The target was YhbY, an RNA-binding protein involved in ribosome assembly, from Erysipelothrix sp. The binding site ran along an exposed β-strand and took in the neighbouring loops and one face of a helix.

Target sequence: MILNNQQKKFLKSLGHELRAVVMVGKDGVNPALILNLKQALNAHELVKVSMLNTSPITVNEAAIELASETKSEVVSKVGRVIVLYKQSEKKLIQLPK

The starting design was a 70-residue minibinder: MEIEILAGNFTEEEVLERALEMVDFVKENPEYKGKLLSIQIKDPKTGKYYILYAEVYDEDNLKIILNKEQ

Structure prediction before any mutation:
Amino acid sequence: MILNNQQKKFLKSLGHELRAVVMVGKDGVNPALILNLKQALNAHELVKVSMLNTSPITVNEAAIELASETKSEVVSKVGRVIVLYKQSEKKLIQLPK
Amino acid sequence: MEIEILAGNFTEEEVLERALEMVDFVKENPEYKGKLLSIQIKDPKTGKYYILYAEVYDEDNLKIILNKEQ
Repeated sequence: MILNNQQKKFLKSLGHELRAVVMVGKDGVNPALILNLKQALNAHELVKVSMLNTSPITVNEAAIELASETKSEVVSKVGRVIVLYKQSEKKLIQLPK
Repeated sequence: MEIEILAGNFTEEEVLERALEMVDFVKENPEYKGKLLSIQIKDPKTGKYYILYAEVYDEDNLKIILNKEQ
């Protein structure tokens, strides 16, 4: 799915308000994390992920790897926090235009 | 501090170590106070992953639940 700039801006603002955060710690990116993220994206379409100080990978590395493994889009990357988006069959989030 | 270990072969010390990592995160990022944090942790005996949930308010005020394998 290709997002235009208005859609990315909209999703970034929604992501900022997310209450739940999935953390990446010393085990880095692992199969259980990927499964959890796929399930969260399917249920909510938008997932906030953050890198703990103990993470063996940087936020930039995580953004690339997690988006690829979950087939999602990175709509925000600020500090150690990224927001992933993937439209589900339910289309819970209504994108502008 | 509330620690509830529901599943897996974890000591309170192992759970506390992971909780302290999340406390450090909230100290650097105060806007995450009271947000629901989660992390996958590996059971060293079985290799299975469990989800640890935490809400962190400060060093002495946090709630930790270790839940079932996902």

Its second strand paired with the target's backbone from Arg19 to Met23, while its first helix lay against the target's Met23, Leu52 and Thr54. Every structure and binding effect described here was inferred by computation, and none was observed in the lab. Each variant was built on the best design so far, called the working design, and compared with it.

The first variant combined p.Tyr32Glu and p.Lys35Ile in a binder loop. Tyr32 had rested on the target's Val21 and Lys48, while Lys35 lay along Arg19, hydrogen-bonded to the Leu18 backbone and sat near the like-charged Lys48. With both in place, the binder was predicted to fall far short of the working design. The new glutamate formed a salt bridge with the target's Lys48, and the isoleucine touched Arg19 and Ala20, but the binder's helix lost hydrogen bonds to Asn53 and Thr54. A new charge pair may have been a poor trade for aromatic cover over the target's Val21.

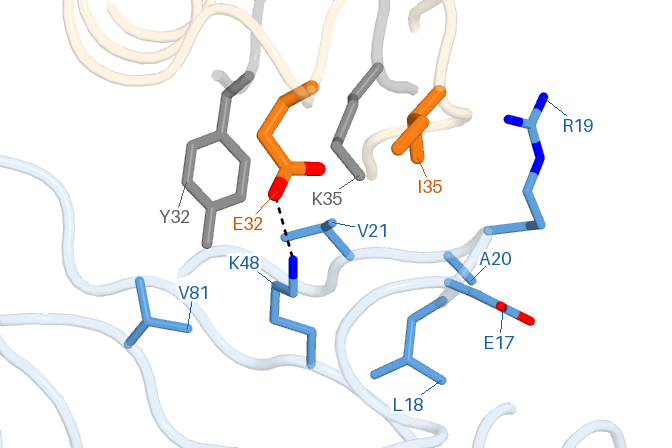
The p.Lys35Ile and p.Tyr32Glu substitutions near the target's Arg19, Val21 and Lys48, with old side chains gray, new ones orange and target residues blue. Each close-up shows one of several predicted models, with close polar atoms joined by dashes; a bond that most other predictions lack is treated as absent in the text.

Next, p.Gln40Ala shortened a residue in the binder's second strand that had leaned on Ala32, Leu33 and Asn36 of the target helix. The predicted consequence was essentially preserved binding, and the working design stayed as it was. Alanine still reached the target's Ala32 and Leu33, and the binder's Ser38 picked up a hydrogen bond to Asn36, so the long glutamine seemed dispensable.

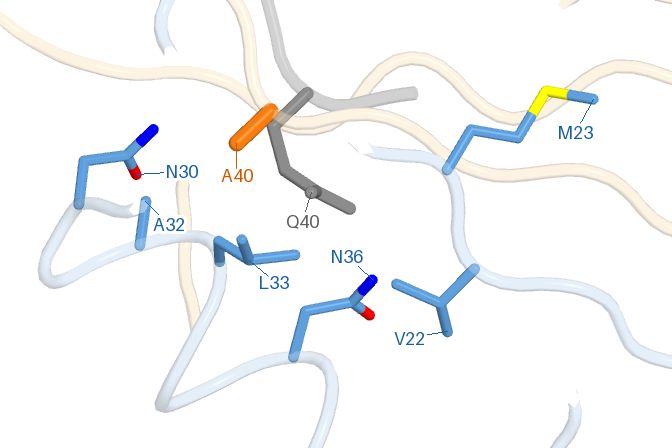
The p.Gln40Ala substitution beside the target's Ala32, Leu33 and Asn36.

The same binder positions came up in p.Lys35Glu with p.Gln40Asn, replacing the lysine by the target's Arg19 and the glutamine against its helix. The prediction was a probable loss of affinity. Glu35 formed a salt bridge with the target's Arg19, and Asn40 hydrogen-bonded to its Asn36. Both looked favorable, but the binder's helix lost contacts with the target's Leu52 and Asn53, which may have offset them.

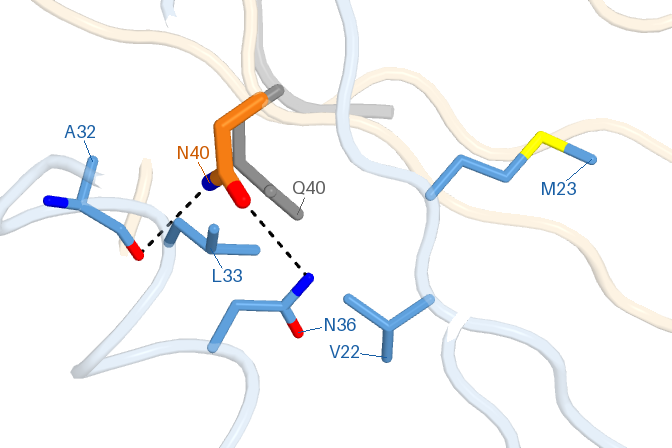
The p.Gln40Asn substitution with the target's Ala32, Leu33 and Asn36.

In p.Glu21Phe with p.Lys42Arg, the binder gave up a helix glutamate that hydrogen-bonded to the target's Thr54 and a strand lysine that only grazed Asp27. Against the target, this variant was predicted to perform far worse than the working design. The modelled complex was too uncertain for contacts to be read. Phenylalanine cannot supply glutamate's hydrogen bond, which made it a plausible but unconfirmed cause.

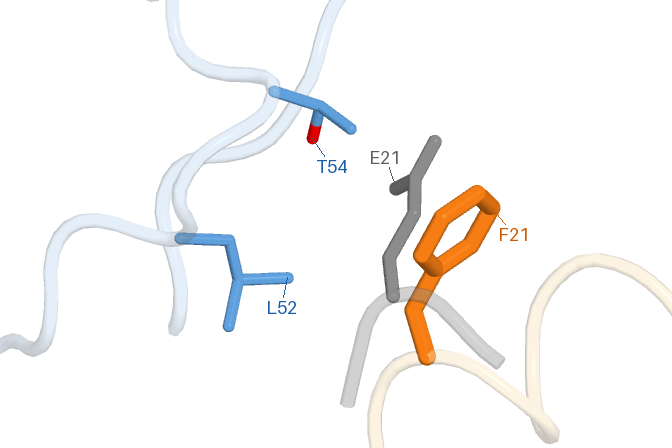
The p.Glu21Phe substitution near the target's Leu52 and Thr54.

Another variant brought together p.Glu21Lys, p.Asp24Glu and p.Leu37Ile. The binder's Glu21 had bonded to Thr54, its Asp24 had no lasting target contact, and its Leu37 sat on Val21 and Met23. With these in place, the design was expected to underperform badly, and again no reliable binding arrangement emerged. Either the charge reversal or the branching of isoleucine close to the backbone could have disturbed the fit.

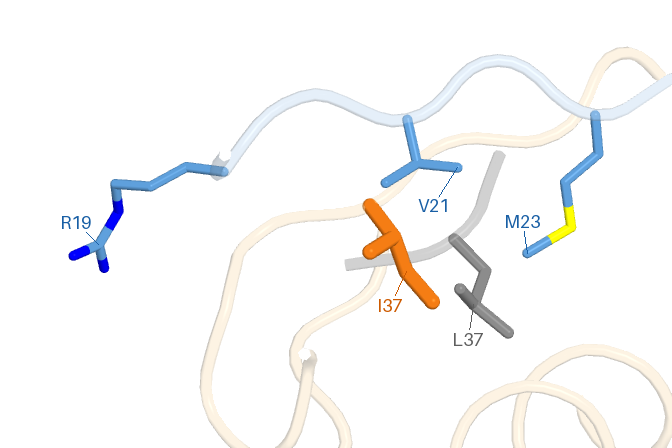
The p.Leu37Ile substitution by the target's Arg19, Val21 and Met23.

On its own, p.Glu17Asn neutralized a binder helix residue that had no steady partner on the target. The computed consequence was weaker binding. Asparagine found no partner either, while the binder's Met22 slipped off the target's Leu52 and its Glu28 lost a salt bridge to Arg80. The cause may have been indirect, since asparagine is a poorer helix former than glutamate.

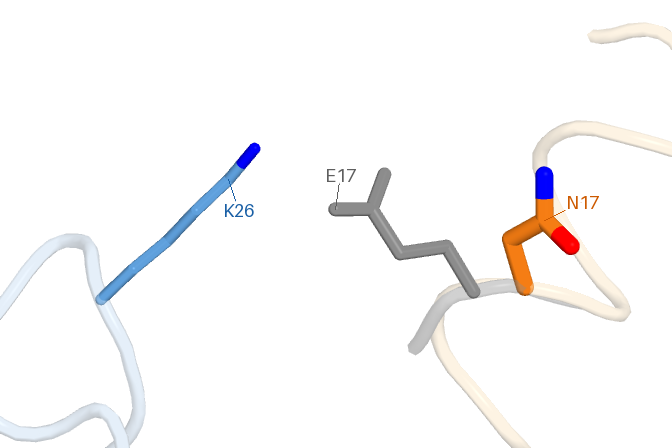
The p.Glu17Asn substitution near the target's Lys26.

Further along that helix, p.Glu28His replaced the glutamate that hydrogen-bonded to the target's Asn53 and paired with Arg80. Here the prediction was a loss of affinity. Histidine held neither contact, suggesting that an acidic side chain was better suited to the neighbourhood of that arginine.

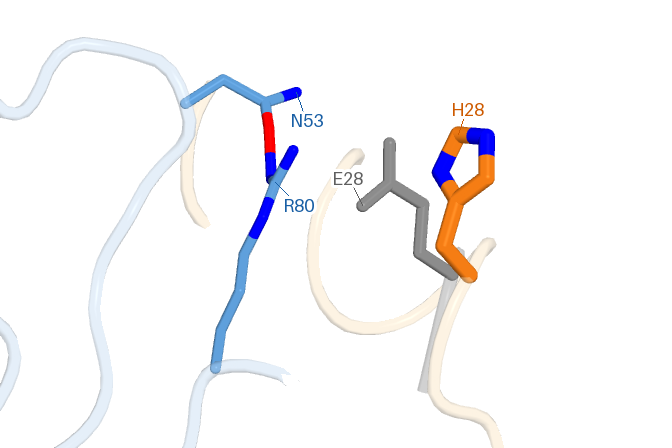
The p.Glu28His substitution with the target's Asn53 and Arg80.

Then p.Gln40Gly removed the binder side chain facing the target's Ala32, Leu33 and Asn36 altogether. This variant was predicted to perform better against the target, and it became the working design. The glycine backbone hydrogen-bonded to the target's Asn30, while the binder's Ser38 bonded to Asn36 and its Tyr32 to Ser50, though some helix packing was lost. Glycine may have let the strand settle in a way that neither glutamine nor alanine allowed.

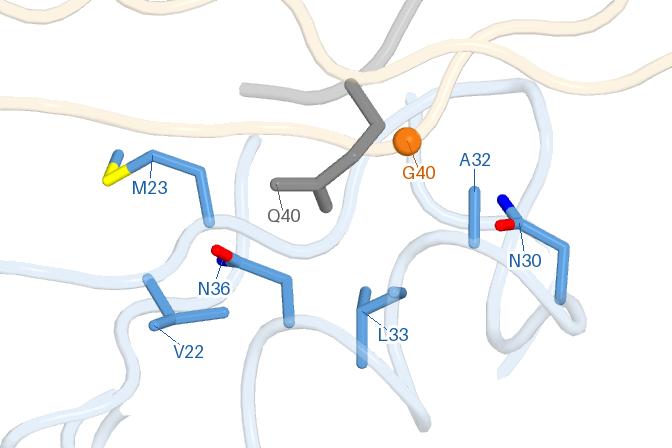
The p.Gln40Gly substitution beside the target's Asn30, Ala32, Leu33 and Asn36.

On that new background came p.Lys35Asp with p.Ser38Asn. The binder's lysine had lain along the target's Arg19, and its serine had paired through the backbone with Val21 and Met23 while bonding to Asn36. With both in place, the binder roughly matched the working design in predicted binding, so neither was kept. Asp35 made a salt bridge with the target's Arg19, and Asn38 added contact with Val22. These gains may have been cancelled as the binder's Tyr32 left Val21 and Ser50, and its Gly34 lost a backbone bond to Arg19.

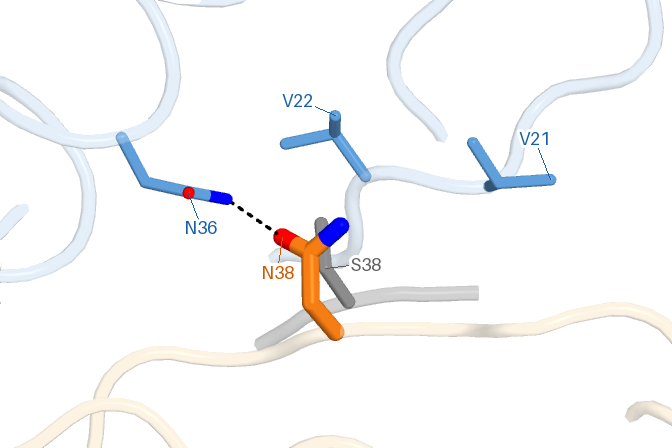
The p.Ser38Asn substitution with the target's Val21, Val22 and Asn36.

The trio p.Leu37Phe, p.Tyr50Arg and p.Ile51Leu altered the binder's sheet. Leu37 had covered the target's Val21 and Met23, Tyr50 had brushed Ala32, and Ile51 had rested on Ala32 and Asn36. The predicted consequence was greatly weakened binding. Each replacement touched the same target residues as before, although the binder lost contacts elsewhere, including a hydrogen bond from its Tyr53 to the target's Asn36. The local contacts did not explain so large a drop.

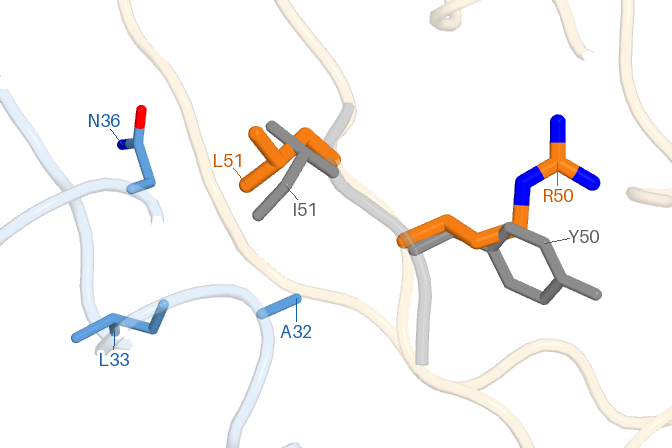
The p.Ile51Leu and p.Tyr50Arg substitutions by the target's Ala32, Leu33 and Asn36.

Next, p.Lys35Asp was paired with p.Gly40Asn, replacing the binder's lysine beside the target's Arg19 and the glycine whose backbone bonded to Asn30. The predicted outcome was a gain of affinity, and both were carried into the working design. Asp35 lay against the target's Arg19 and formed a salt bridge, while Asn40 touched Ala32 and hydrogen-bonded to Asn36. An acid plausibly suited the basic patch of Arg19 and Lys48 better than lysine. Still, the similar pair with glutamate had probably been unfavorable, so side-chain length may have mattered too, and neither substitution could be credited alone.

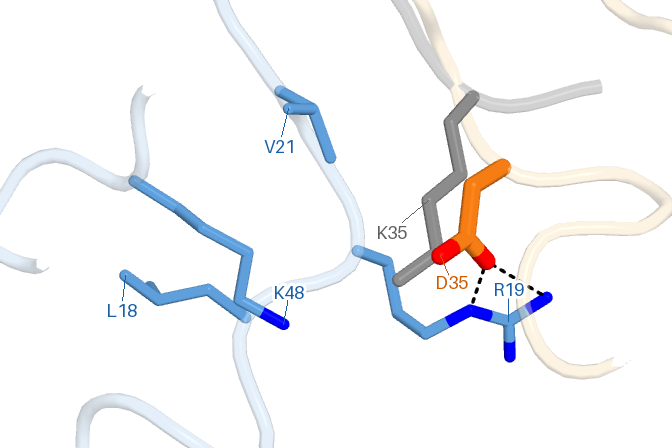
The p.Lys35Asp substitution among the target's Leu18, Arg19, Val21 and Lys48.

The following variant carried p.Glu28Asp, p.Ser38Asn and p.Ile39Leu. The binder's Glu28 had paired with the target's Arg80, its Ser38 had made backbone bonds to Val21 and Met23, and its Ile39 had sat on Met23. Against the target, this combination was predicted to perform better, and it became the working design. Asn38 kept the backbone pairing and added contacts with the target's Val22 and Asn36, while Leu39 reached both Met23 and Leu52. Asp28 kept its charge but lost the salt bridge, merely skimming the target's Asn53. Fuller packing along the strand was a likely source of the gain.

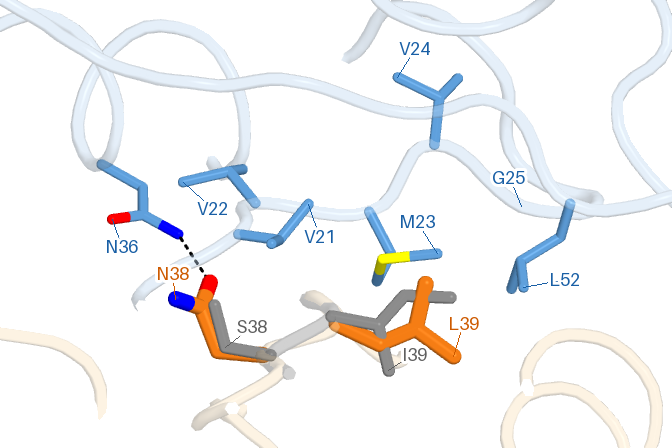
The p.Ser38Asn and p.Ile39Leu substitutions with the target's Val22, Met23, Asn36 and Leu52.

Tested alone, p.Glu21Lys reversed the charge of the binder residue that rested on and hydrogen-bonded to the target's Thr54. With it in place, the binder was predicted to underperform the working design by a wide margin. Lysine still touched the threonine but made no hydrogen bond, and it brought positive charge toward the target's Lys26. The result suggested that this position needed glutamate's acceptor group, its charge or both.

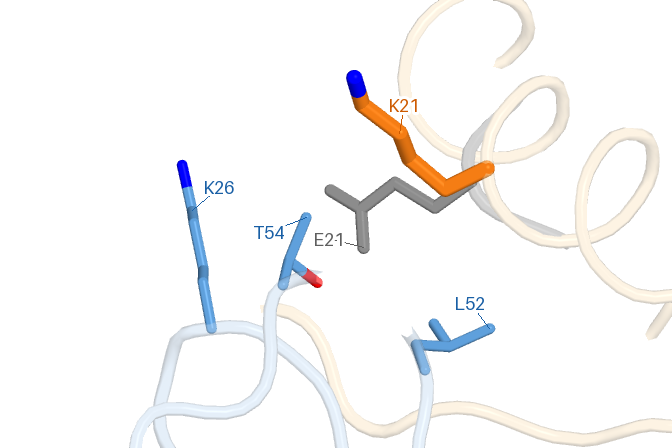
The p.Glu21Lys substitution near the target's Lys26, Leu52 and Thr54.

In p.Arg18Tyr, p.Phe25Tyr and p.Gln70Lys, the binder changed an arginine beside the target's like-charged Lys26, a phenylalanine on Met23, Ser50 and Leu52, and a terminal glutamine that grazed Gln39. The computed consequence was preserved binding, and the working design stood. Tyr18 lay on the target's Lys26 without the repulsion, Tyr25 hydrogen-bonded to Ser50 and extended to Met51 and Arg80, and Lys70 remained marginal. The extra contacts brought no clear benefit, perhaps because partly burying a hydroxyl has its own cost.

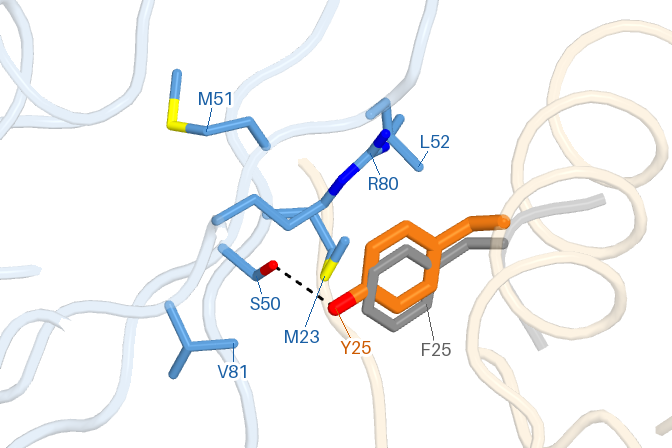
The p.Phe25Tyr substitution among the target's Met23, Ser50, Met51, Leu52 and Arg80.

Then came p.Tyr32Ile, p.Leu36Tyr and p.Tyr49Ser. The binder's Tyr32 had covered the target's Val21, its Leu36 had made backbone bonds to Arg19 and Val21, and its Tyr49 had rested on Asn30 and Ala32. The prediction was a large loss of affinity. Tyr36 maintained the backbone pairing, but Ile32 had no steady contact and Ser49 hardly reached the target's Ala32. Removing aromatic cover from both flanks of the paired strand probably contributed.

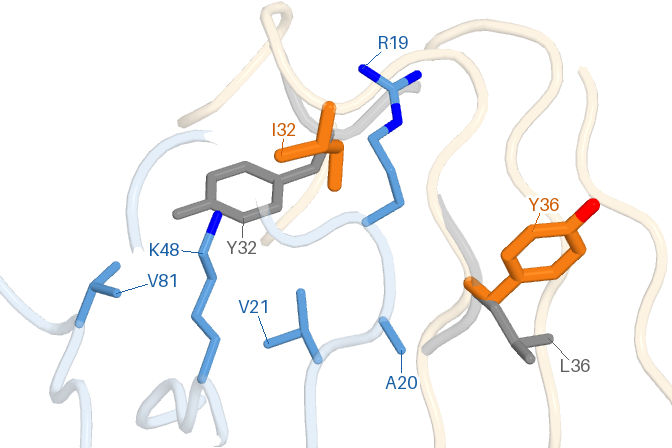
The p.Leu36Tyr and p.Tyr32Ile substitutions by the target's Arg19, Ala20 and Val21.

Another combination was p.Tyr32Phe, p.Leu37Glu and p.Asn38Leu. The binder's Tyr32 and Leu37 had both touched the target's Val21, with Leu37 also on Met23, while its Asn38 had met Val22 and bonded to Asn36. This variant was predicted to perform far worse against the target, and no dependable complex could be modelled. A charge on the hydrophobic patch and the loss of the amide's hydrogen bond were both plausible causes.

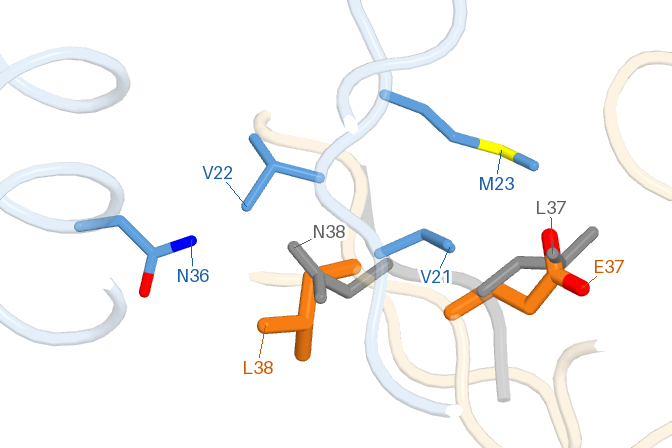
The p.Asn38Leu and p.Leu37Glu substitutions with the target's Val21, Val22, Met23 and Asn36.

The pair p.Leu37Tyr and p.Asn40Gly replaced the binder's leucine on the target's Val21 and Met23 and its asparagine against Ala32 and Asn36. With these in place, the binder was expected to fall far below the working design. Tyr37 kept the leucine's partners and Gly40 regained the backbone bond to the target's Asn30, but the binder's Leu36 lost its backbone pairing with Arg19. Since glycine had been accommodated earlier, the bulky ring was the likelier source of strain, though it was not tested alone.

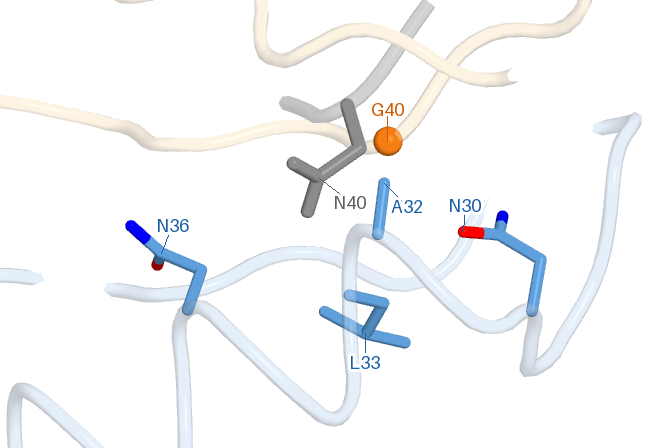
The p.Asn40Gly substitution beside the target's Asn30, Ala32, Leu33 and Asn36.

The best design overall therefore carried p.Glu28Asp, p.Lys35Asp, p.Ser38Asn, p.Ile39Leu and p.Gln40Asn. It was predicted to bind far better than the starting design, with a confidently modelled interface.

Final sequence: MEIEILAGNFTEEEVLERALEMVDFVKDNPEYKGDLLNLNIKDPKTGKYYILYAEVYDEDNLKIILNKEQ

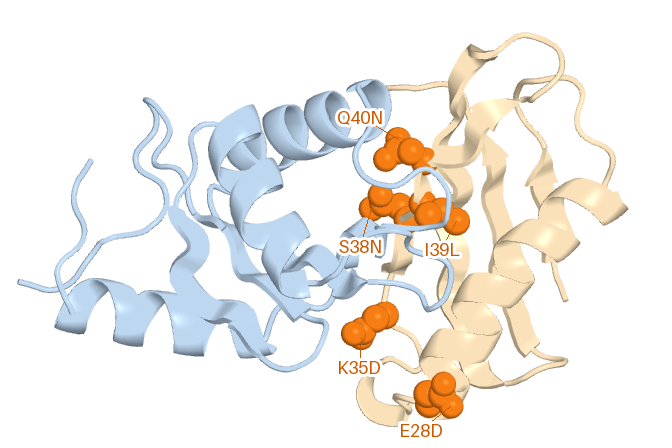
The whole final complex, with the target pale blue, the binder pale orange and side chains that differ from the start shown as orange spheres.

For this target, the predictions favored a binder strand whose residues 36 and 38 paired with the backbone of the target's Arg19, Val21 and Met23. Around it, they favored hydrophobic cover for the target's Val21, Met23 and Leu52, supplied by the binder's Met22, Leu37, Leu39 and an aromatic ring at 25. The binder's Tyr32 and Tyr49 flanked that core. At the polar edges, the preferred set was glutamate at 21 for the target's Thr54, aspartate at 35 for Arg19, and asparagines at 38 and 40 for Asn36, although those last three were only ever introduced alongside other substitutions.

The clearest things to avoid, by prediction, were lysine at binder position 21 and, less severely, asparagine at 17 or histidine at 28. Every variant that replaced the binder's Leu37 or Tyr32 also fared far worse, always with other changes present, so the predictions favored leaving both in place.